# Mutations in a minibinder against a Streptomyces DF family (seleno)protein

The target was a DF family (seleno)protein from an unclassified Streptomyces.

Target sequence: MNVEVLVIPDCPHSEPAAARVRQVLTELGLDDVEVSTRVITDQVQAERTGFTGSPTLLIDGHDPFTEPGRQAGLACRVYRTPDGFSGLPSPGQLRQALTSEPSQTRGDTRTGRVHEGKHGP

Starting binder: SPLVIAARLQLAQLYRNNPDVAKFFEEMGIIDPKKGGKKYRYKLMKRTFMNMSDDEFAEMLKYLLEKLGDKLSEEDRKFFEEVIKELQ

Here is the predicted structure of the unmutated complex.
């Protein structure tokens, strides 16, 4: 499993997003999952990556929080959480996203393998 | 819809010009008041509102009216209520 945090250059919450993802991964016993950050610098790049605002989370190249009708672009991302709107997904939303996709990709109950992610978009 | 586009732009103007609206979005955690200049943050929030889906924007307007309705003019409240009805 590979996790990317896509941000604009001036994103105020890029570090809090990465930190929350890492904390949830630790709580799930997935400490060996690499979390990387990628900076989106122009509209063409945003369109090609499906970047609909900062921060966007990709799990194995897919945004688990995507919604129809958003426009790709260099803007802030708004998350609908159970407690209202936020600039970040809730820890519960992250737990669900991280456990829904990785467990179906591999039948291995041990995810302690260290993997250096060199996936370039 | 021209009405919905006007509403997205009006919300950006409220972010720029109404301190209660600015604080509301800053406390929501989608914009950091300590980063960039005031003009940059305005442009970023304008893009944010323009790029939201219609469904997200309608829900944002409902949330704004629920939490901050008493900090908005009657004219703005009525305008946003009309926009919400159009987006149903």

All structures and outcomes here were predicted by computation, and none was measured in an experiment.

## Asp55Asn, Glu56Asp and Glu59Gln

The first candidate changed three acidic residues in binder helix 4. Asp55 grazed target Arg80, Glu56 formed a salt bridge with target Arg70 while lying against the like-charged Glu67, and Glu59 rested on target Phe85. Predicted affinity decreased relative to the starting design.

Asp56 paired with target Arg70 and Arg80, and Gln59 touched target Arg80 and Phe85. Removing two negative charges near these arginines may have outweighed the new contacts. The starting design was kept.

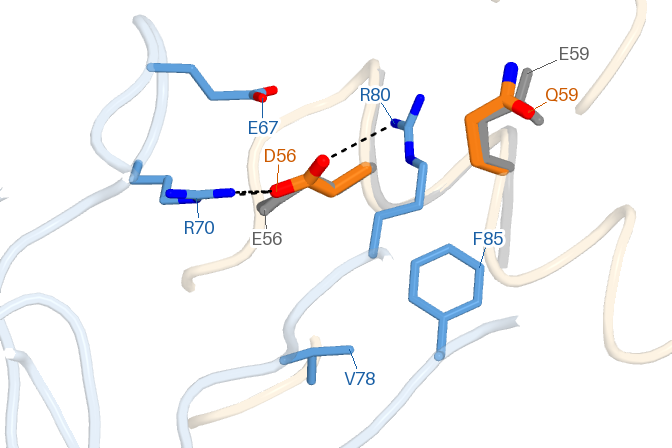
Glu56Asp and Glu59Gln, with old side chains in gray, new ones in orange, and target Glu67, Arg70, Arg80 and Phe85 in blue. Here and below, any dashes link polar atoms that lie close in one sampled model; only those that persist from model to model count as bonds in the text.

## Arg47Lys and Glu59Arg

Binder Arg47, in helix 3, lightly touched target Leu74 and Ala75, while Glu59 lay against target Phe85. The predicted effect of replacing both was negative.

Lys47 kept the faint contacts, but Arg59 left target Phe85 for Arg80, where repulsion between positive charges probably contributed to the loss.

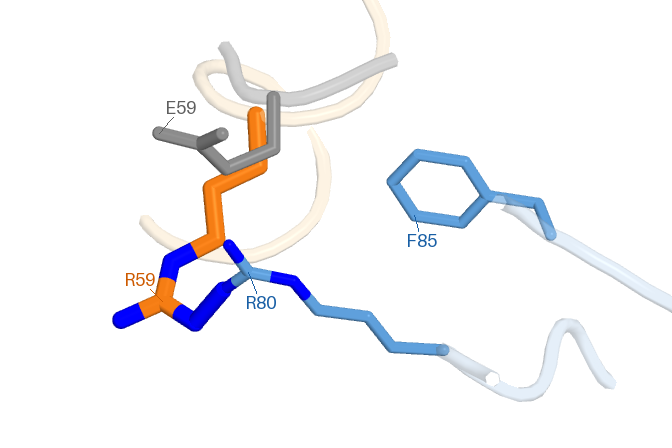
Glu59Arg beside target Arg80 and Phe85.

## Ile30Lys, Leu44Met and Glu59Arg

Ile30, in the binder loop after helix 2, contacted target Val78 and Gly87. Leu44 in helix 3 sat against target Ile8, Ala75 and Cys76, and Glu59 against target Phe85. This candidate was a far poorer predicted binder than the starting design.

It could not be placed reliably on the target. A charge on the nonpolar surface around target Val78 was a plausible cause, though the three mutations could not be separated.

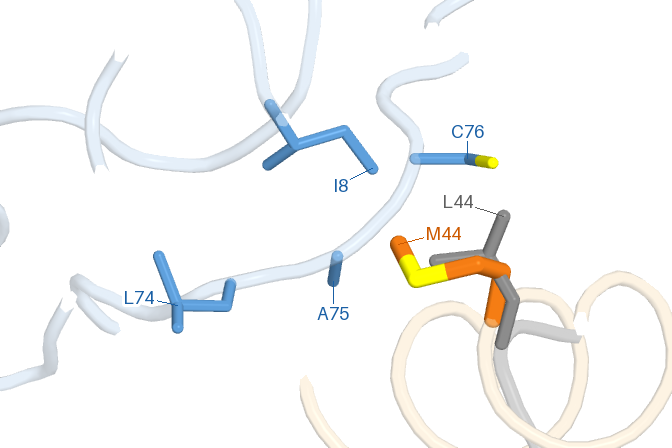
Leu44Met with target Ile8, Leu74, Ala75 and Cys76.

## Glu27Asp, Lys35Arg and Met60Leu

Binder Glu27, in helix 2, had no stable target contact. Loop residue Lys35 brushed target Asp10, Cys11 and Pro12, and Met60 in helix 4 leaned on target Phe85. Predicted affinity increased, and this candidate became the best design so far.

Arg35 hydrogen-bonded to the backbone of target Asp10 and lay against Asp10 and Pro12. Leu60 stayed on target Phe85, which binder Glu59 left, and binder Met52 reached target Val78. Closer contact from the loop may have helped, but no mutation was isolated. All three were carried forward.

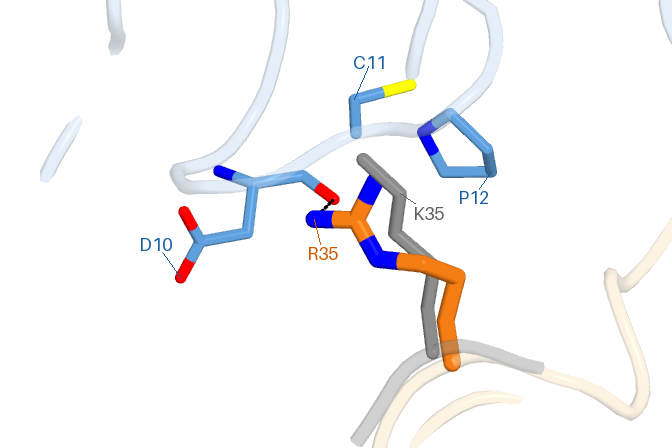
Lys35Arg beside target Asp10, Cys11 and Pro12.

## Ile30Gln, Asn51Asp and Asp55His

In the updated binder, Ile30 touched target Val78 and Ser86, Asn51 in helix 3 shared a backbone hydrogen bond with target Gln71, and Asp55 lay near target Glu67. These mutations were expected to reduce affinity.

Gln30 still met target Val78 and bonded to the Arg77 backbone, Asp51 kept the backbone bond, and His55 touched target Glu67. The new polar contacts may not have repaid the cost of taking glutamine out of water. Binder Arg35 also lost contact with target Pro12.

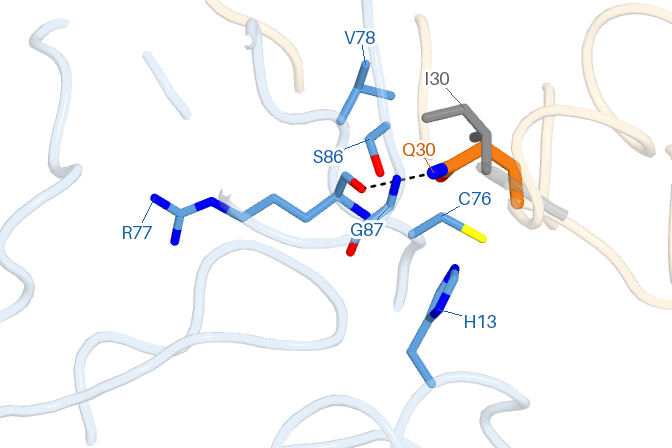
Ile30Gln with target Arg77, Val78 and Ser86.

## Met28Gln, Arg47Gly and Glu56Asp

Binder Met28, in helix 2, rested on target Phe85 and made a backbone hydrogen bond with Gly87. Arg47 bonded to the backbone of target Leu74, and Glu56 paired with target Arg70. Predicted affinity decreased sharply.

Gln28 only skimmed target residues 85 to 87, and Gly47 had no side chain to offer a bond. These losses, perhaps with glycine loosening helix 3, probably outweighed the salt bridges from Asp56 to target Arg70 and Arg80.

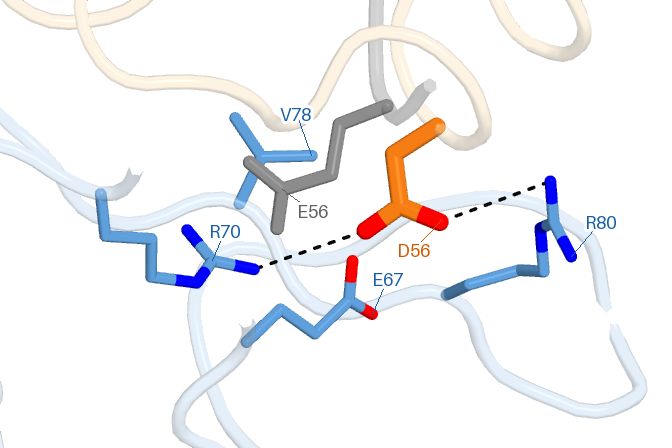
Glu56Asp among target Glu67, Arg70, Val78 and Arg80.

## Met28Leu and Pro33Gly

Binder Met28 engaged target Phe85 and Gly87, whereas loop residue Pro33 had no lasting contact. The predicted effect was positive, and both mutations entered the best design so far.

Leu28 preserved both interactions, and binder Ile31 gained contact with target Cys76. Leucine may have fitted the aromatic ring better, or glycine may have let the loop settle closer.

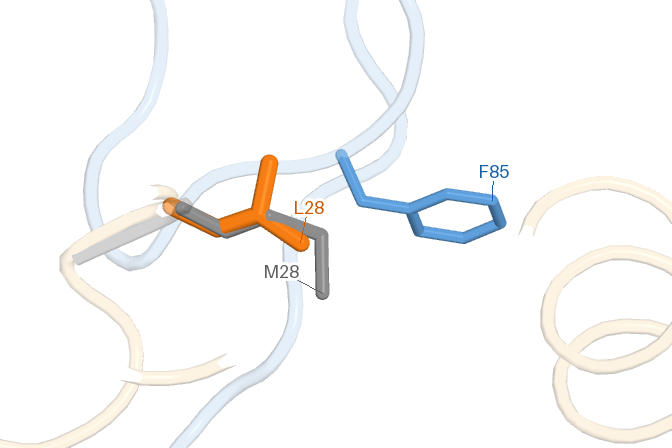
Met28Leu beside target Phe85.

## Ile30Glu and Glu56Trp

Binder Ile30 covered target Val78, and Glu56 lay against target Glu67 while pairing with Arg70. Mutating them gave a much poorer predicted binder.

No dependable arrangement of the complex emerged. Either change could have been responsible, since one put a charge at a hydrophobic contact and the other replaced a salt-bridge partner with a bulky ring.

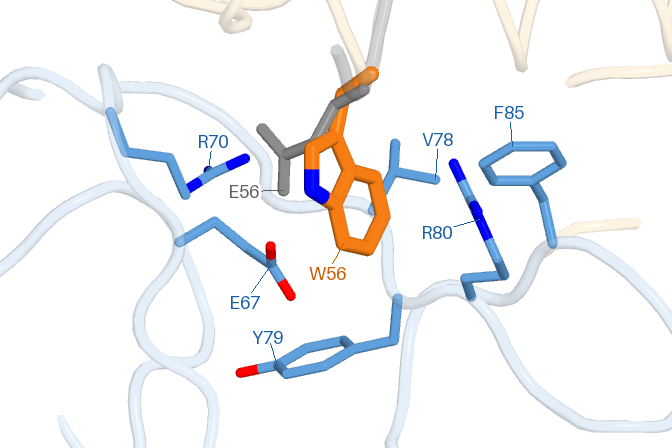
Glu56Trp with target Glu67, Arg70, Val78 and Arg80.

## Leu28Phe and Ile31Gln

Binder Leu28 met target Phe85 and Gly87, and loop residue Ile31 met target Cys76. The predicted effect was strongly negative.

Phe28 kept its partners and added target Ser86, while Gln31 moved to target Pro12. Farther away, binder Asn51 let go of target Gln71. The larger ring or the loss of a nonpolar loop contact may have disturbed the overall fit.

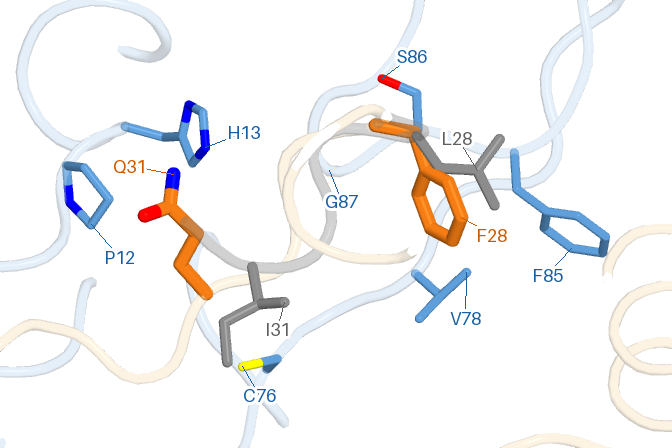
Leu28Phe and Ile31Gln with target Pro12, Cys76, Phe85, Ser86 and Gly87.

## Pro2Ala, Ile5Thr and Tyr63Phe

Pro2 and Ile5, in binder helix 1, made no persistent target contact. Tyr63 in helix 4 lay over target Gly84 and Phe85. Predicted affinity decreased.

Phe63 kept both contacts, and binder Asp55 gained a salt bridge with target Arg80, so the contacts did not explain the result.

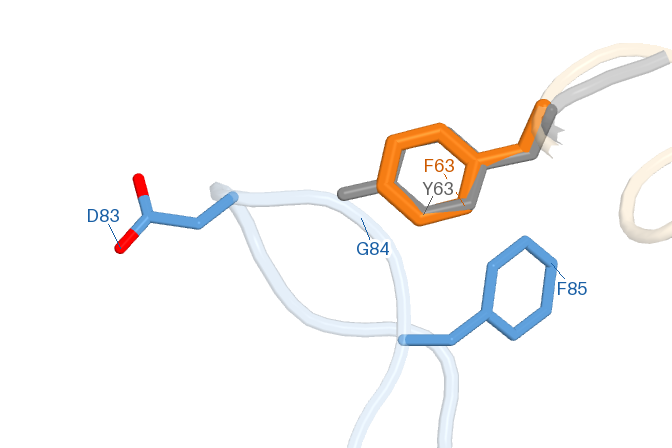
Tyr63Phe beside target Asp83, Gly84 and Phe85.

## Ala7Gly, Arg35Phe and Lys39Glu

Binder Arg35 by now only grazed target Asp10 and Pro12. Neither Ala7 in helix 1 nor Lys39 in helix 3 consistently reached the target. This candidate was a better predicted binder and became the best design so far, with all three mutations retained.

Phe35 spread across target Ile8, Asp10, Cys11 and Pro12. An aromatic ring probably suited this largely nonpolar patch better than a flexible, charged side chain, although the other mutations may have contributed.

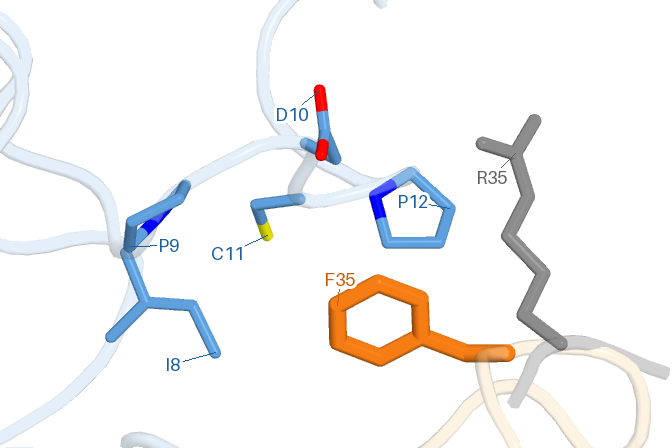
Arg35Phe with the target segment from Ile8 to Pro12.

## Phe35Lys, Leu44Met and Glu56Asp

Binder Phe35 covered the patch around target Cys11, Leu44 touched target Ile8, Ala75 and Cys76, and Glu56 paired with target Arg70. The combination was expected to reduce affinity greatly.

Lys35 retained only a faint contact with target Asp10. Met44 traded target Ile8 for Leu74, and Asp56 traded target Arg70 for Arg80. Uncovering the nonpolar surface around target Ile8 was a likely part of the cost.

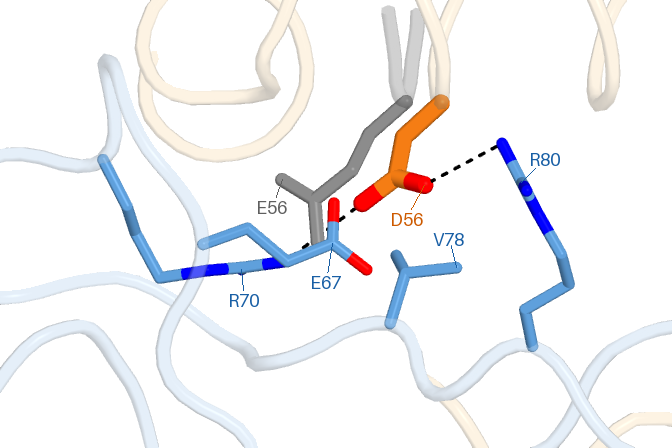
Glu56Asp with target Glu67, Arg70, Val78 and Arg80.

## Asp32Tyr, Ser53His and Tyr63Asn

Binder loop residue Asp32 touched target Pro12. Ser53, in the loop before helix 4, touched target Gly69, and Tyr63 covered target Gly84 and Phe85. Predicted affinity decreased steeply.

The binder shifted position. His53 hydrogen-bonded to target Glu67 and reached Arg113, but Tyr32 and Asn63 made only glancing contacts, and binder Phe35 lost target Ile8 and Cys11. Larger loop residues may have displaced the binder while the loss of the ring at position 63 loosened helix 4.

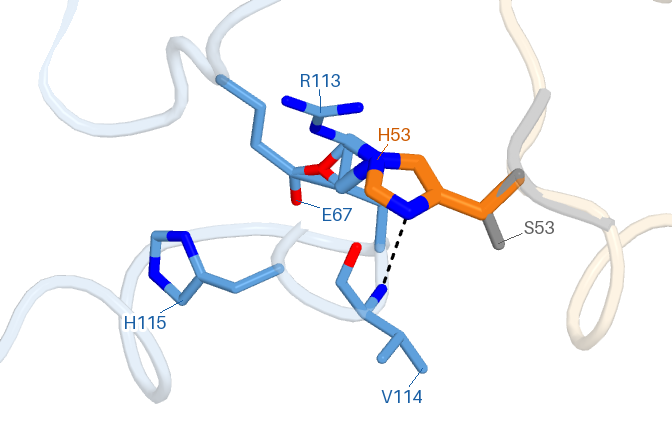
Ser53His with target Glu67, Arg113, Val114 and His115, the two binders superimposed.

## Tyr40Lys and Ser53Tyr

Tyr40, in binder helix 3, only brushed target Ile8, and Ser53 sat against target Gly69. The result was a far poorer predicted binder.

Lys40 grazed target Pro9, and Tyr53 bonded to the backbone of target Glu67 and Pro68. Meanwhile, binder Leu44 lost target Cys76 and binder Met52 lost target Val78. The bulky tyrosine may have made its new bonds at the expense of these central contacts.

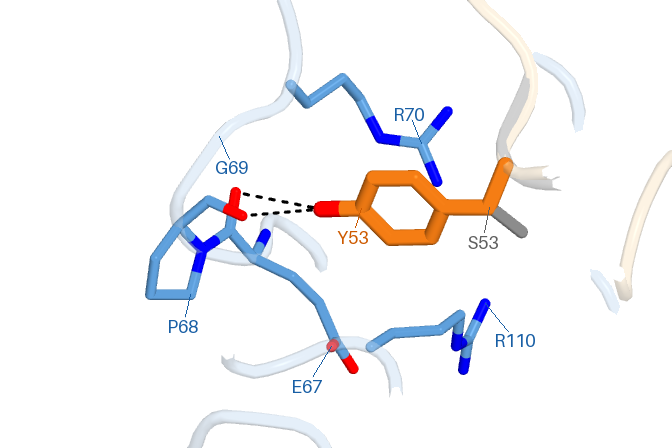
Ser53Tyr with target Glu67, Pro68, Gly69 and Arg70, the two binders superimposed.

## Asp32Ser, Leu44Lys and Leu60Lys

Binder Asp32 adjoined target Pro12, Leu44 nestled among target Ile8, Ala75 and Cys76, and Leu60 met target Phe85. The predicted effect was large and negative.

The binder's placement was too uncertain to assign contacts. Putting lysines at two hydrophobic contacts was the likeliest cause, as burying an unpaired charge is costly.

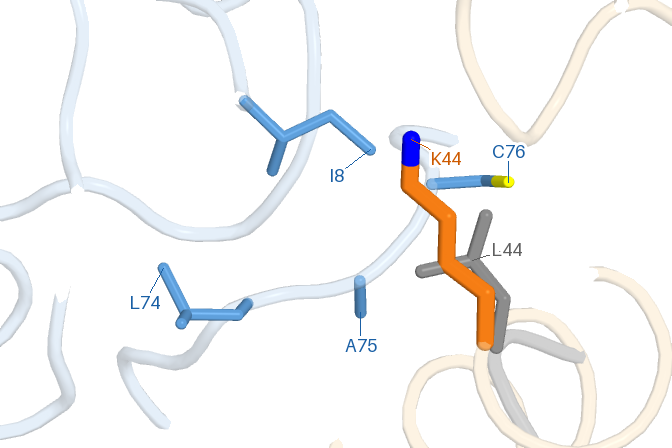
Leu44Lys overlaid on the earlier complex, with target Ile8, Leu74, Ala75 and Cys76.

## Phe35Val, Leu44Asp and Ser53Val

Binder Phe35 and Leu44 together covered the target surface around Ile8, Cys11 and Cys76, while Ser53 touched target Gly69. These mutations were expected to reduce affinity substantially.

The binder moved, leaving Asp44 without a stable partner and both valines with only marginal contacts. A smaller side chain at position 35 and a charge at 44 probably left the nonpolar surface poorly matched.

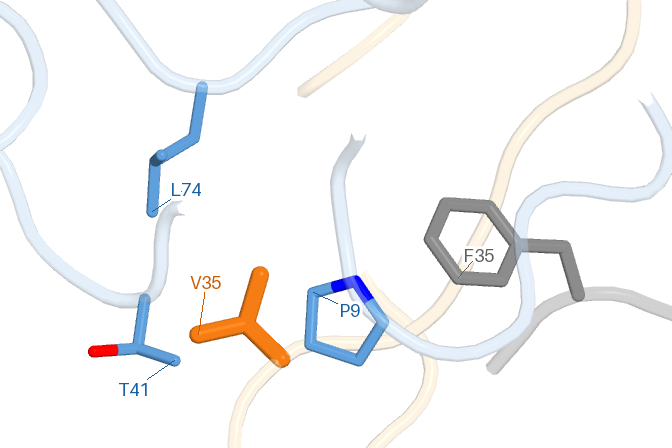
Phe35Val with target Pro9, Thr41 and Leu74, the two binders superimposed.

## Phe35Met, Glu59His and Tyr63Ser

Binder Phe35 lay across the patch around target Cys11, Glu59 against target Arg80, and Tyr63 over target Gly84 and Phe85. A large decrease in predicted affinity followed.

Met35 reached only target Ile8, His59 moved to target Phe85, and Ser63 had no lasting contact. Losing two broad aromatic surfaces probably mattered, since even the hydrophobic methionine covered less of the target than phenylalanine had.

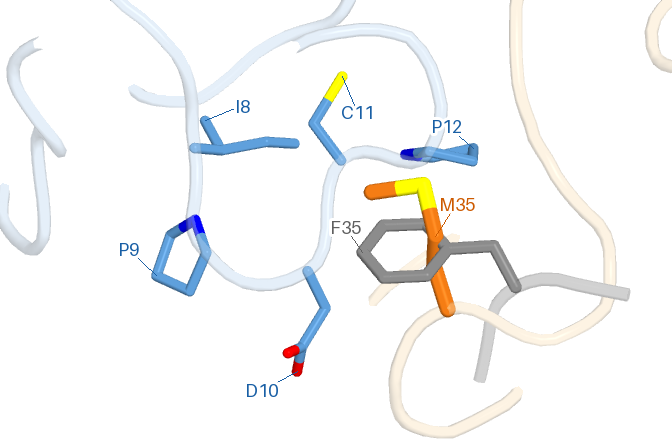
Phe35Met with the target segment from Ile8 to Pro12.

## Ile31Glu and Phe35Lys

In the binder loop, Ile31 touched target Cys76 and Phe35 touched target Ile8, Asp10, Cys11 and Pro12. This candidate was a much poorer predicted binder than the best design so far.

Glu31 scarcely reached target Pro12, and Lys35 met only target Asp10. Binder Asn51 also lost its backbone bond to target Gln71. Charged residues appeared to be poor substitutes for nonpolar ones around the two target cysteines.

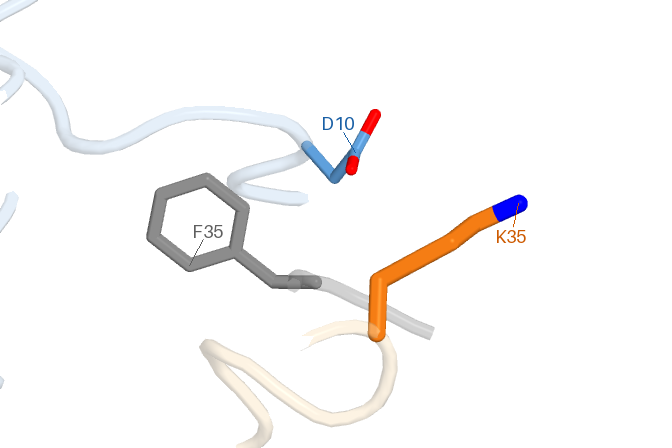
Phe35Lys beside target Asp10, the two binders superimposed.

## Ala7Gly, Glu27Asp, Met28Leu, Pro33Gly, Lys35Phe, Lys39Glu and Met60Leu together

The best design overall carried these seven mutations, with position 35 reaching phenylalanine by way of arginine. It was a far better predicted binder than the starting design, and its interface was modelled with confidence.

Final binder: SPLVIAGRLQLAQLYRNNPDVAKFFEDLGIIDGKFGGKEYRYKLMKRTFMNMSDDEFAELLKYLLEKLGDKLSEEDRKFFEEVIKELQ

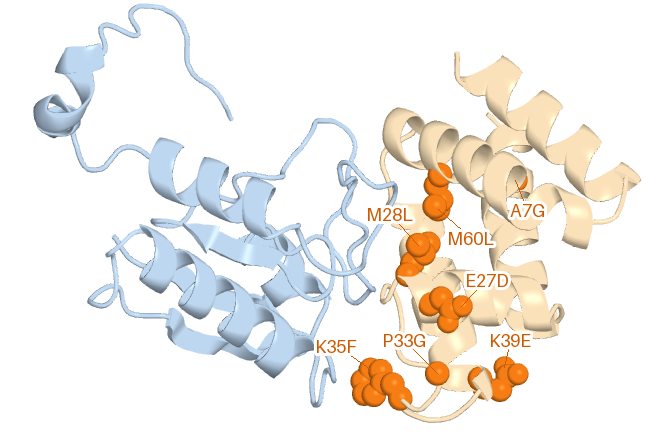
The final complex, with the target in pale blue, the binder in pale orange, and side chains that differ from the start as orange spheres.

The predictions favored nonpolar coverage of the target's loops, although mutations always came in groups, so each position's role remained an inference. Around target Ile8, Cys11, Pro12 and Cys76, the preferred binder residues were an aromatic Phe35 and aliphatic Ile31 and Leu44. Binder Ile30 and Met52 covered target Val78, while binder Leu28, Leu60 and the aromatic Tyr63 gathered around target Phe85.

Polar contacts framed these patches. Binder Leu28 and Asn51 made backbone hydrogen bonds with target Gly87 and Gln71, and binder Arg47 and Thr48 bonded to the backbone of target Leu74 and Cys76. The favored helix 4 was acidic, with Asp55, Glu56 and Glu59 facing target Arg70 and Arg80, and was preceded by a small serine at position 53.

The predictions argued against polar or charged replacements at binder positions 28, 30, 31, 44 and 60, larger residues at 53, arginine at 59, and removal of the rings at 35 and 63. New hydrogen bonds or salt bridges did not rescue predicted affinity in candidates that gave up this nonpolar coverage.